Designing a minibinder against the late competence development protein

The binder covers a mostly helical surface of the late competence development protein, where nonpolar side chains lie among charged and polar ones. The binder itself has 94 residues, and its third helix supplies most of the contacts, with support from the first two.

Target sequence: MIKNYMEVIVDDLFPTIIDEYMDICKCDKCIDDIKAIALNNLEPIYVVSEKGNMYAKSNELNVQFRTDVIKELTEAIEIVSQNPRH

Starting binder: WQLTRAFKRVERLAKQKLSKKEKRRLVKEIRKDHKIVKKNYIRDGKQQVNKASRKHPGKLILIRLLKRDLKKQVKEFKILVKEFRKEAIKLILA

Predicted starting complex, target first:
Amino acid sequence: MIKNYMEVIVDDLFPTIIDEYMDICKCDKCIDDIKAIALNNLEPIYVVSEKGNMYAKSNELNVQFRTDVIKELTEAIEIVSQNPRH
Amino acid sequence: WQLTRAFKRVERLAKQKLSKKEKRRLVKEIRKDHKIVKKNYIRDGKQQVNKASRKHPGKLILIRLLKRDLKKQVKEFKILVKEFRKEAIKLILA
């Protein structure tokens, strides 16, 4: 199954990141808006899904890659929290 | 990729008939190489986080998150290095 790896990383990091923001709306609509904004500012990386492999795991541990995702998610949170569409 | 490239080299060498002396030398080399790969990952990761932090001064939540994620990645990478090293030595000694 082909998958955008950026979606995987966003979903992995999102719970950790959103917990740093205490006084923002976390409804499903705001969450979807945050993820959409972040993903639209990240270049997609399409991969064939692989599990439990040492090689796949080594590819997941890219510091610059995760740094970019964290940056875009924090920016998206700040945008949506200031202008929620709910 | 340094970790996977090192492992592929070991896979090629394990297909050869190796003397007991050659096996001992390769095990020492494998341990040395994996220590270097781990050290490089940590150094490069710290440099990347520091660079991102300097680009966004005053974004304290971002900087905290980057540093926390790096600690998690380093912890996971150390585990992964041990897995690759264990499998590499196993192949050479098989």

One end of the covered surface holds target M54, Y55 and S58, the middle holds L61, V63 and R66, and the other end holds I70, K71 and E75 alongside I17, E20 and Y21. Every structure and outcome here is computed, so each is a plausible estimate rather than a measurement. Each step makes one mutation in the binder and compares that variant with the running best, initially the starting design.

1. Q: What does I61Y do in helix 3? A: It is predicted to be damaging, so isoleucine stays. Isoleucine lies against target E20 and Y21, whereas tyrosine touches only Y21. Binder W1 and R68 gain packing against target S58 and E20, respectively, without making up the difference. The bulky ring may fit poorly here.

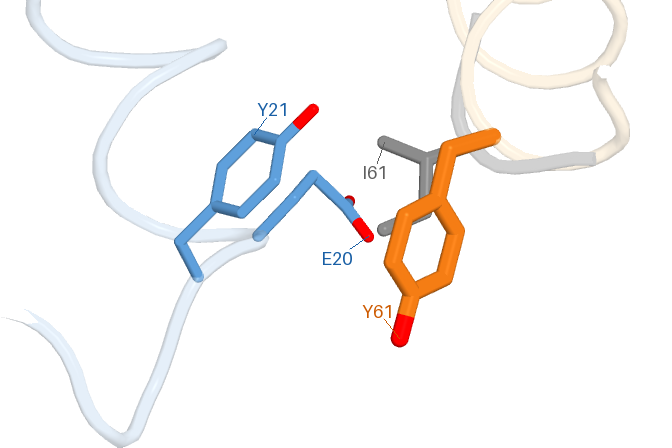
I61Y beside target E20 and Y21, with the old side chain gray, the new one orange and target residues blue. In every panel, a dashed line is a polar contact in that particular model; the text follows the consensus of the predictions, so the two can differ.

2. Q: How does Q73L, midway along helix 3, fare? A: This variant is predicted to bind more tightly and becomes the running best. Leucine keeps glutamine's contacts with target V63 and R66 and adds target L61. A hydrocarbon side chain probably suits this largely nonpolar patch better than an amide, which is costly to bury without hydrogen-bond partners.

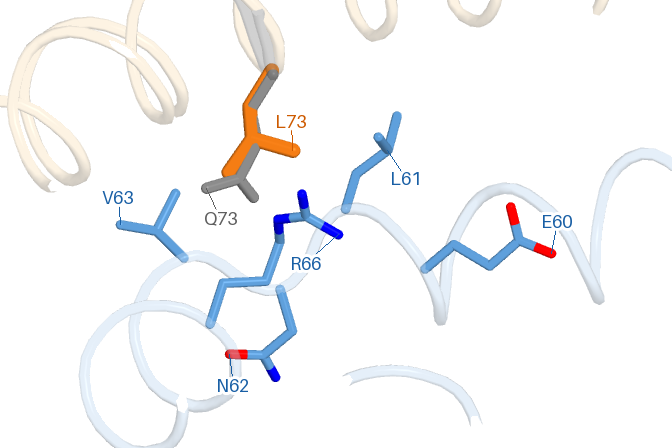
Q73L with target L61, V63 and R66.

3. Q: What about L66M in the same helix? A: It is predicted to be tolerated, with no gain, and leucine stays. Both side chains rest on target T67 and I70. Elsewhere, binder F7 loses contact with target M54 and binder K59 loses its salt bridge to target E75, at no evident net cost.

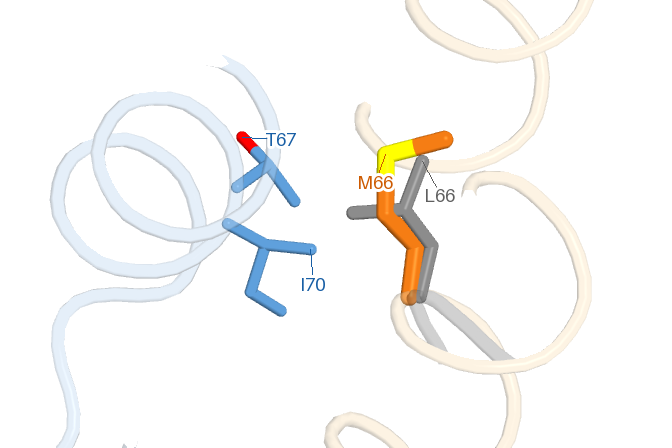
L66M with target T67 and I70.

4. Q: Does reversing a charge in helix 1, with E11K, matter? A: The prediction is essentially unchanged, so E11 remains. Either residue only grazes target Y55, which probably leaves the charge little to act on.

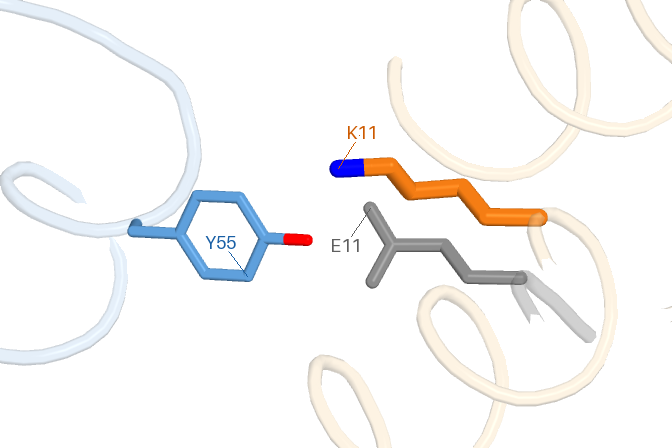
E11K near target Y55.

5. Q: How does L65M in helix 3 compare? A: It comes out level in the prediction and is set aside. Leucine contacts target I17, E20 and I70, while methionine keeps the first two and trades I70 for T16. One packing arrangement seems about as good as the other.

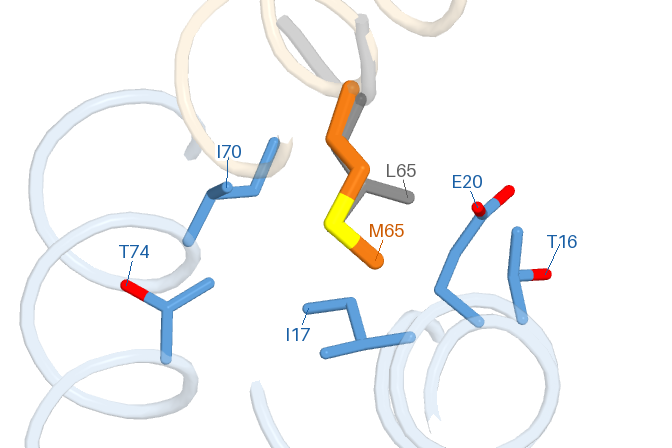
L65M among target T16, I17, E20 and I70.

6. Q: What follows from K59N, in the loop before helix 3? A: It is expected neither to help nor to hurt, and lysine is retained. The salt bridge to target E75 disappears, and asparagine merely brushes target E78. That bridge may be worth little, as is common for charge pairs that water can reach.

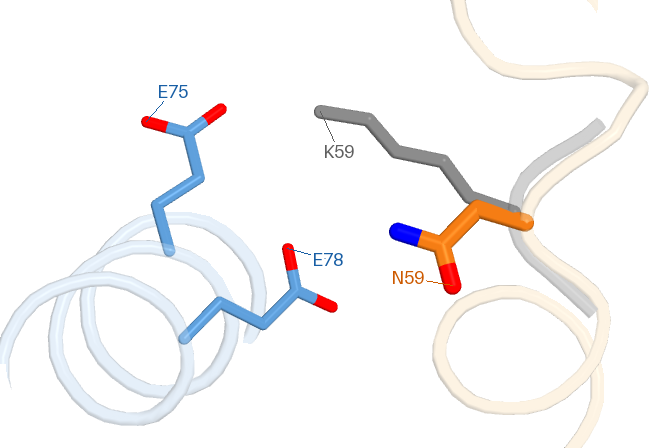
K59N near target E75 and E78.

7. Q: And K59R at the same position? A: Predicted binding is again about the same, so K59 stays. Arginine preserves the salt bridge to target E75, packs against that residue and adds a hydrogen bond to target T74. Together with the previous step, this suggests that contacts made from this position have little influence.

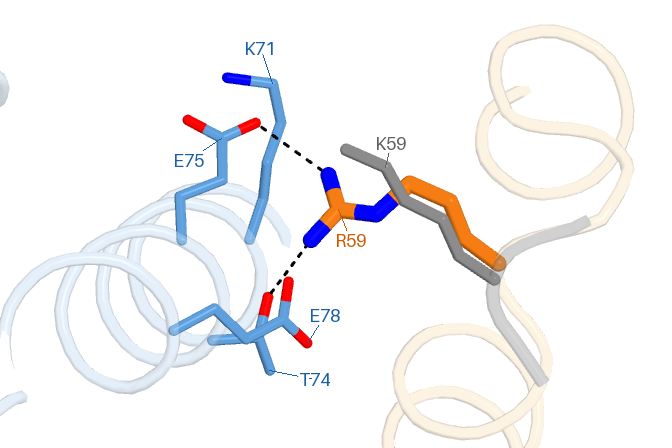
K59R with target K71, T74, E75 and E78.

8. Q: What happens with W1N at the binder's N-terminus? A: The mutation is predicted to boost binding and is carried forward. Tryptophan has no consistent contact with the target, whereas asparagine forms a hydrogen bond with target S58. A small polar residue may secure this end of the chain by pairing with the serine.

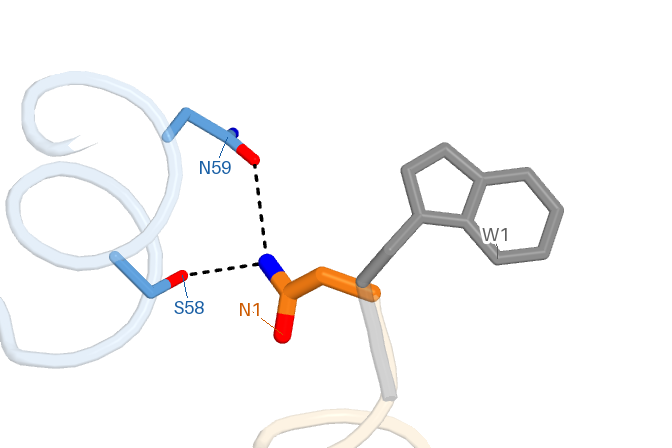
W1N beside target S58 and N59.

9. Q: How does helix 3 take a new charge, with I61K? A: The change is predicted to be neutral, and isoleucine is kept. Lysine still lies along target E20 and Y21 and adds a hydrogen bond to the E20 backbone. Binder R68 gains one to the backbone of target T16, but binder L65 loses touch with target I70. The gains and the loss may cancel.

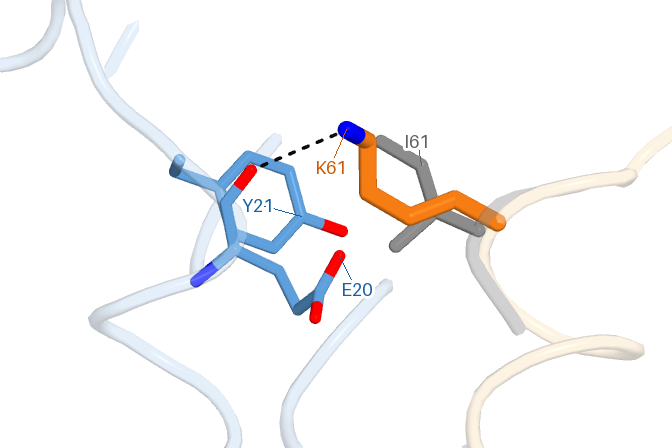
I61K with target E20 and Y21.

10. Q: What is the effect of L80P, further along helix 3? A: This variant is predicted to bind far more weakly and is dropped. Leucine spans target M54, K57, S58 and L61, while proline reaches only L61. Proline also lacks the backbone NH that a helix uses for hydrogen bonding, so lost packing and a distorted helix may both contribute. The wider interface shifts too: helix 1 gains contacts, but the hydrogen bonds from binder N1 to target S58 and from binder Q48 to the target Q64 backbone vanish.

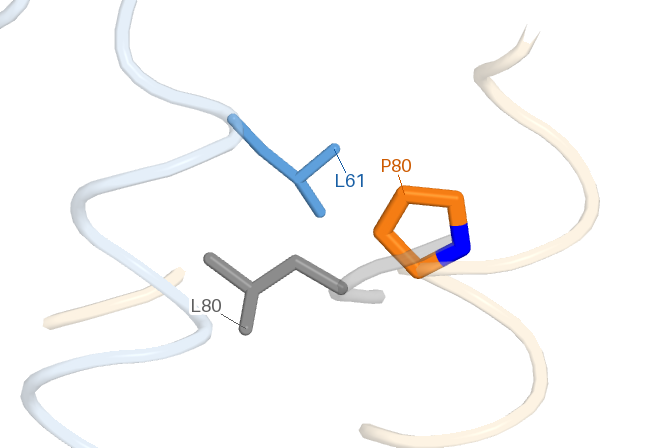
L80P near target L61, with the old binder superimposed on the new pose.

11. Q: Where does Q48I, in helix 2, rank? A: It comes out ahead in the prediction and joins the running best. Glutamine touches target V63 and Q64 and hydrogen-bonds to the Q64 backbone. Isoleucine gives up that bond, keeps both packing contacts and adds target T67. Broader nonpolar packing apparently outweighs the hydrogen bond.

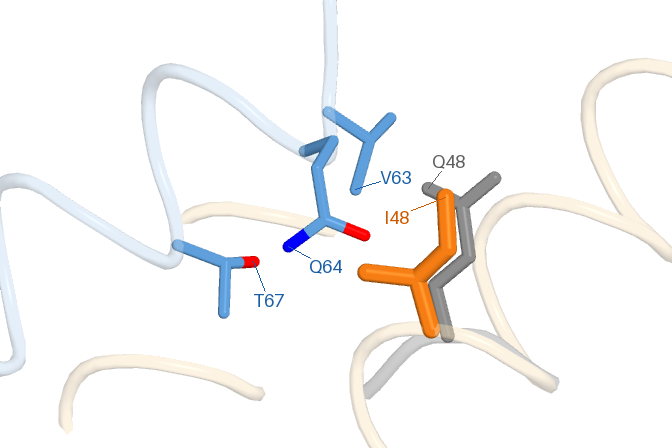
Q48I with target V63, Q64 and T67.

12. Q: What does a larger ring do in the loop before helix 3, with H56W? A: It makes no appreciable difference to predicted binding, so histidine remains. Both rings lean on target K71, and tryptophan's extra surface finds no new partner.

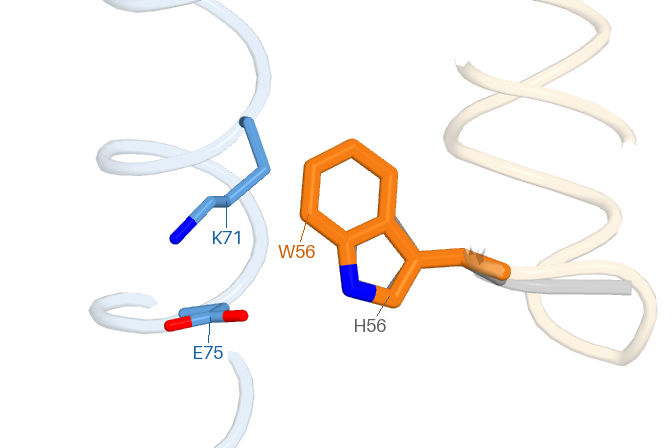
H56W near target K71 and E75.

13. Q: How does the smaller side chain of I61V fare in helix 3? A: It is predicted to be tolerated but is not adopted. In the current running best, isoleucine contacts only target Y21, and valine does the same. Since contact with target E20 appears dispensable here, tyrosine's result in step 1 more plausibly reflects its shape, though the contacts alone do not settle this.

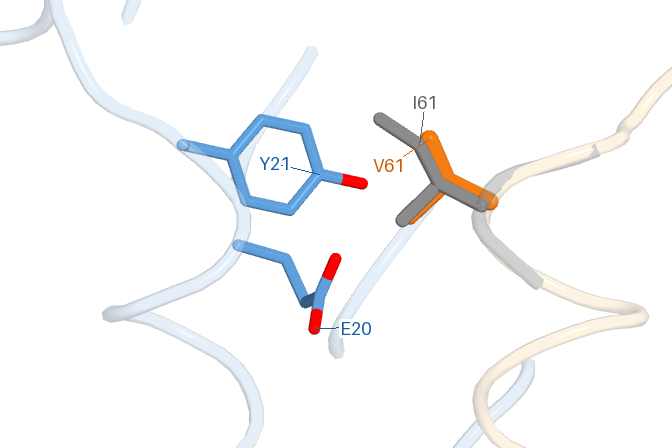
I61V with target E20 and Y21.

14. Q: What comes of lengthening an acidic residue in helix 3, with D69E? A: The prediction is roughly a tie, and aspartate stays. Both residues form a salt bridge with target R66 and touch target I70. Glutamate adds packing against R66, and binder N1 gains a hydrogen bond to target N59, without apparent benefit.

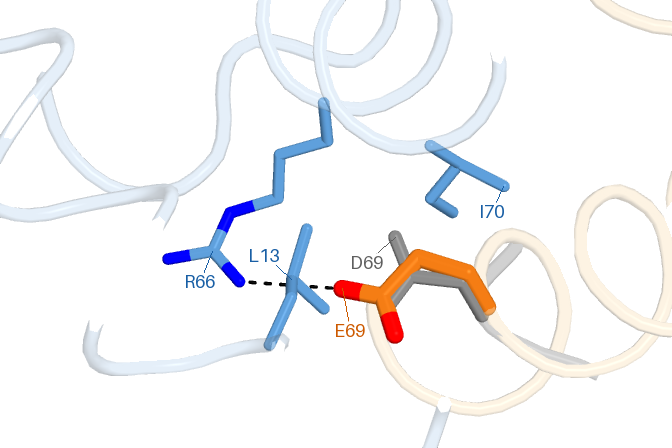
D69E among target L13, R66 and I70.

15. Q: What does Q2E do at the start of helix 1? A: Binding is expected to hold steady, and glutamine is retained. Neither residue makes a lasting contact with the target, so the new charge presumably faces solvent.

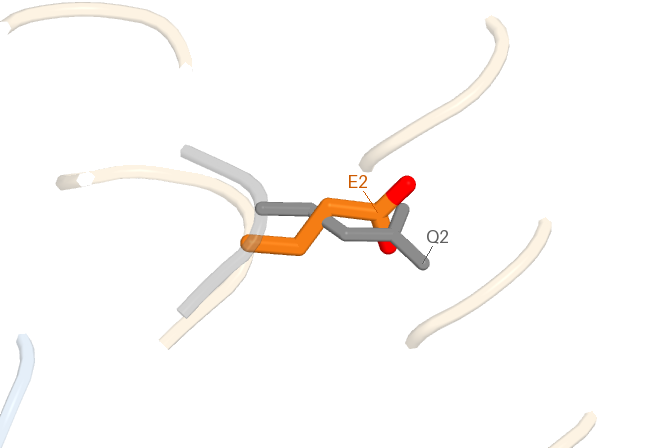
Q2E, with no target residue near enough to be drawn.

16. Q: How does the charge reversal E83R, late in helix 3, compare? A: It is predicted to be neutral, leaving E83 in place. Glutamate only skims target M54, while arginine settles against it. Binder F7, L80, F84 and E87 already contact that methionine, so another neighbour may add little.

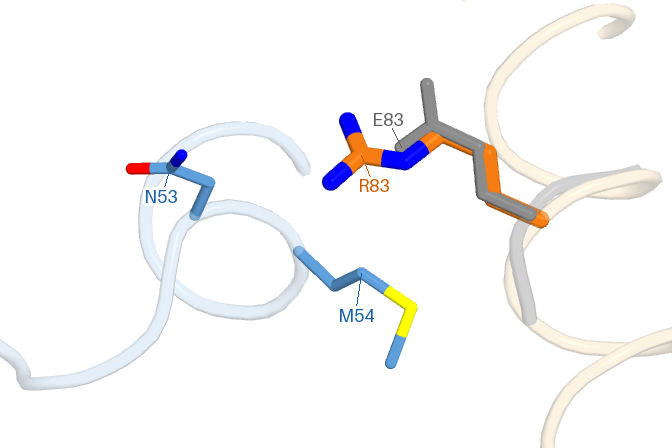
E83R beside target N53 and M54.

The best design of the series carries W1N, Q48I and Q73L. It comes out far ahead of the start in the prediction, and its interface is modelled with confidence.

Final binder: NQLTRAFKRVERLAKQKLSKKEKRRLVKEIRKDHKIVKKNYIRDGKQIVNKASRKHPGKLILIRLLKRDLKKLVKEFKILVKEFRKEAIKLILA

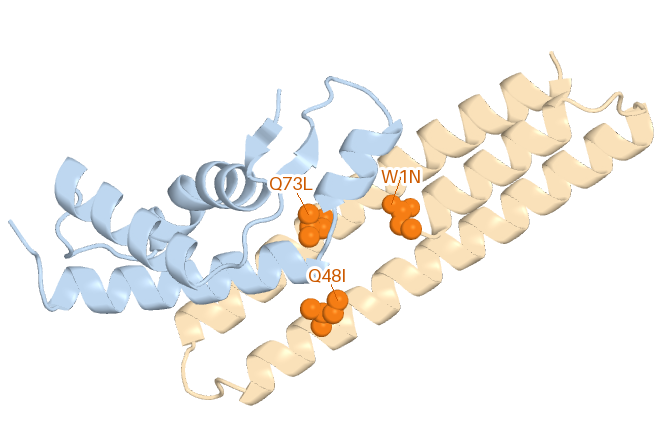
The whole final complex, with the target pale blue, the binder pale orange and the side chains of W1N, Q48I and Q73L as orange spheres.

What does this target want from a binder? The predictions favor nonpolar side chains over the middle of the site: leucine at binder position 73, against target L61, V63 and R66, and isoleucine at position 48, against target V63, Q64 and T67. They also favor leucine at position 80, covering the target from M54 to L61, and asparagine over tryptophan at position 1, where it can hydrogen-bond to target S58.

Around these, binder Y41, L62, L70, F77 and F84 provide further packing, and binder R64 and R68 pair with target E20, although no step tests them. Leucine and methionine serve about equally at binder positions 65 and 66, as does either acid at position 69, opposite target R66.

The predictions argue against proline at binder position 80 and tyrosine at position 61, where isoleucine, valine and lysine are all acceptable. They are indifferent to the mutations tried at binder positions 2, 11, 56, 59 and 83, even where these add contacts. Overall, they favor an unbroken third helix and nonpolar packing around target L61 and V63.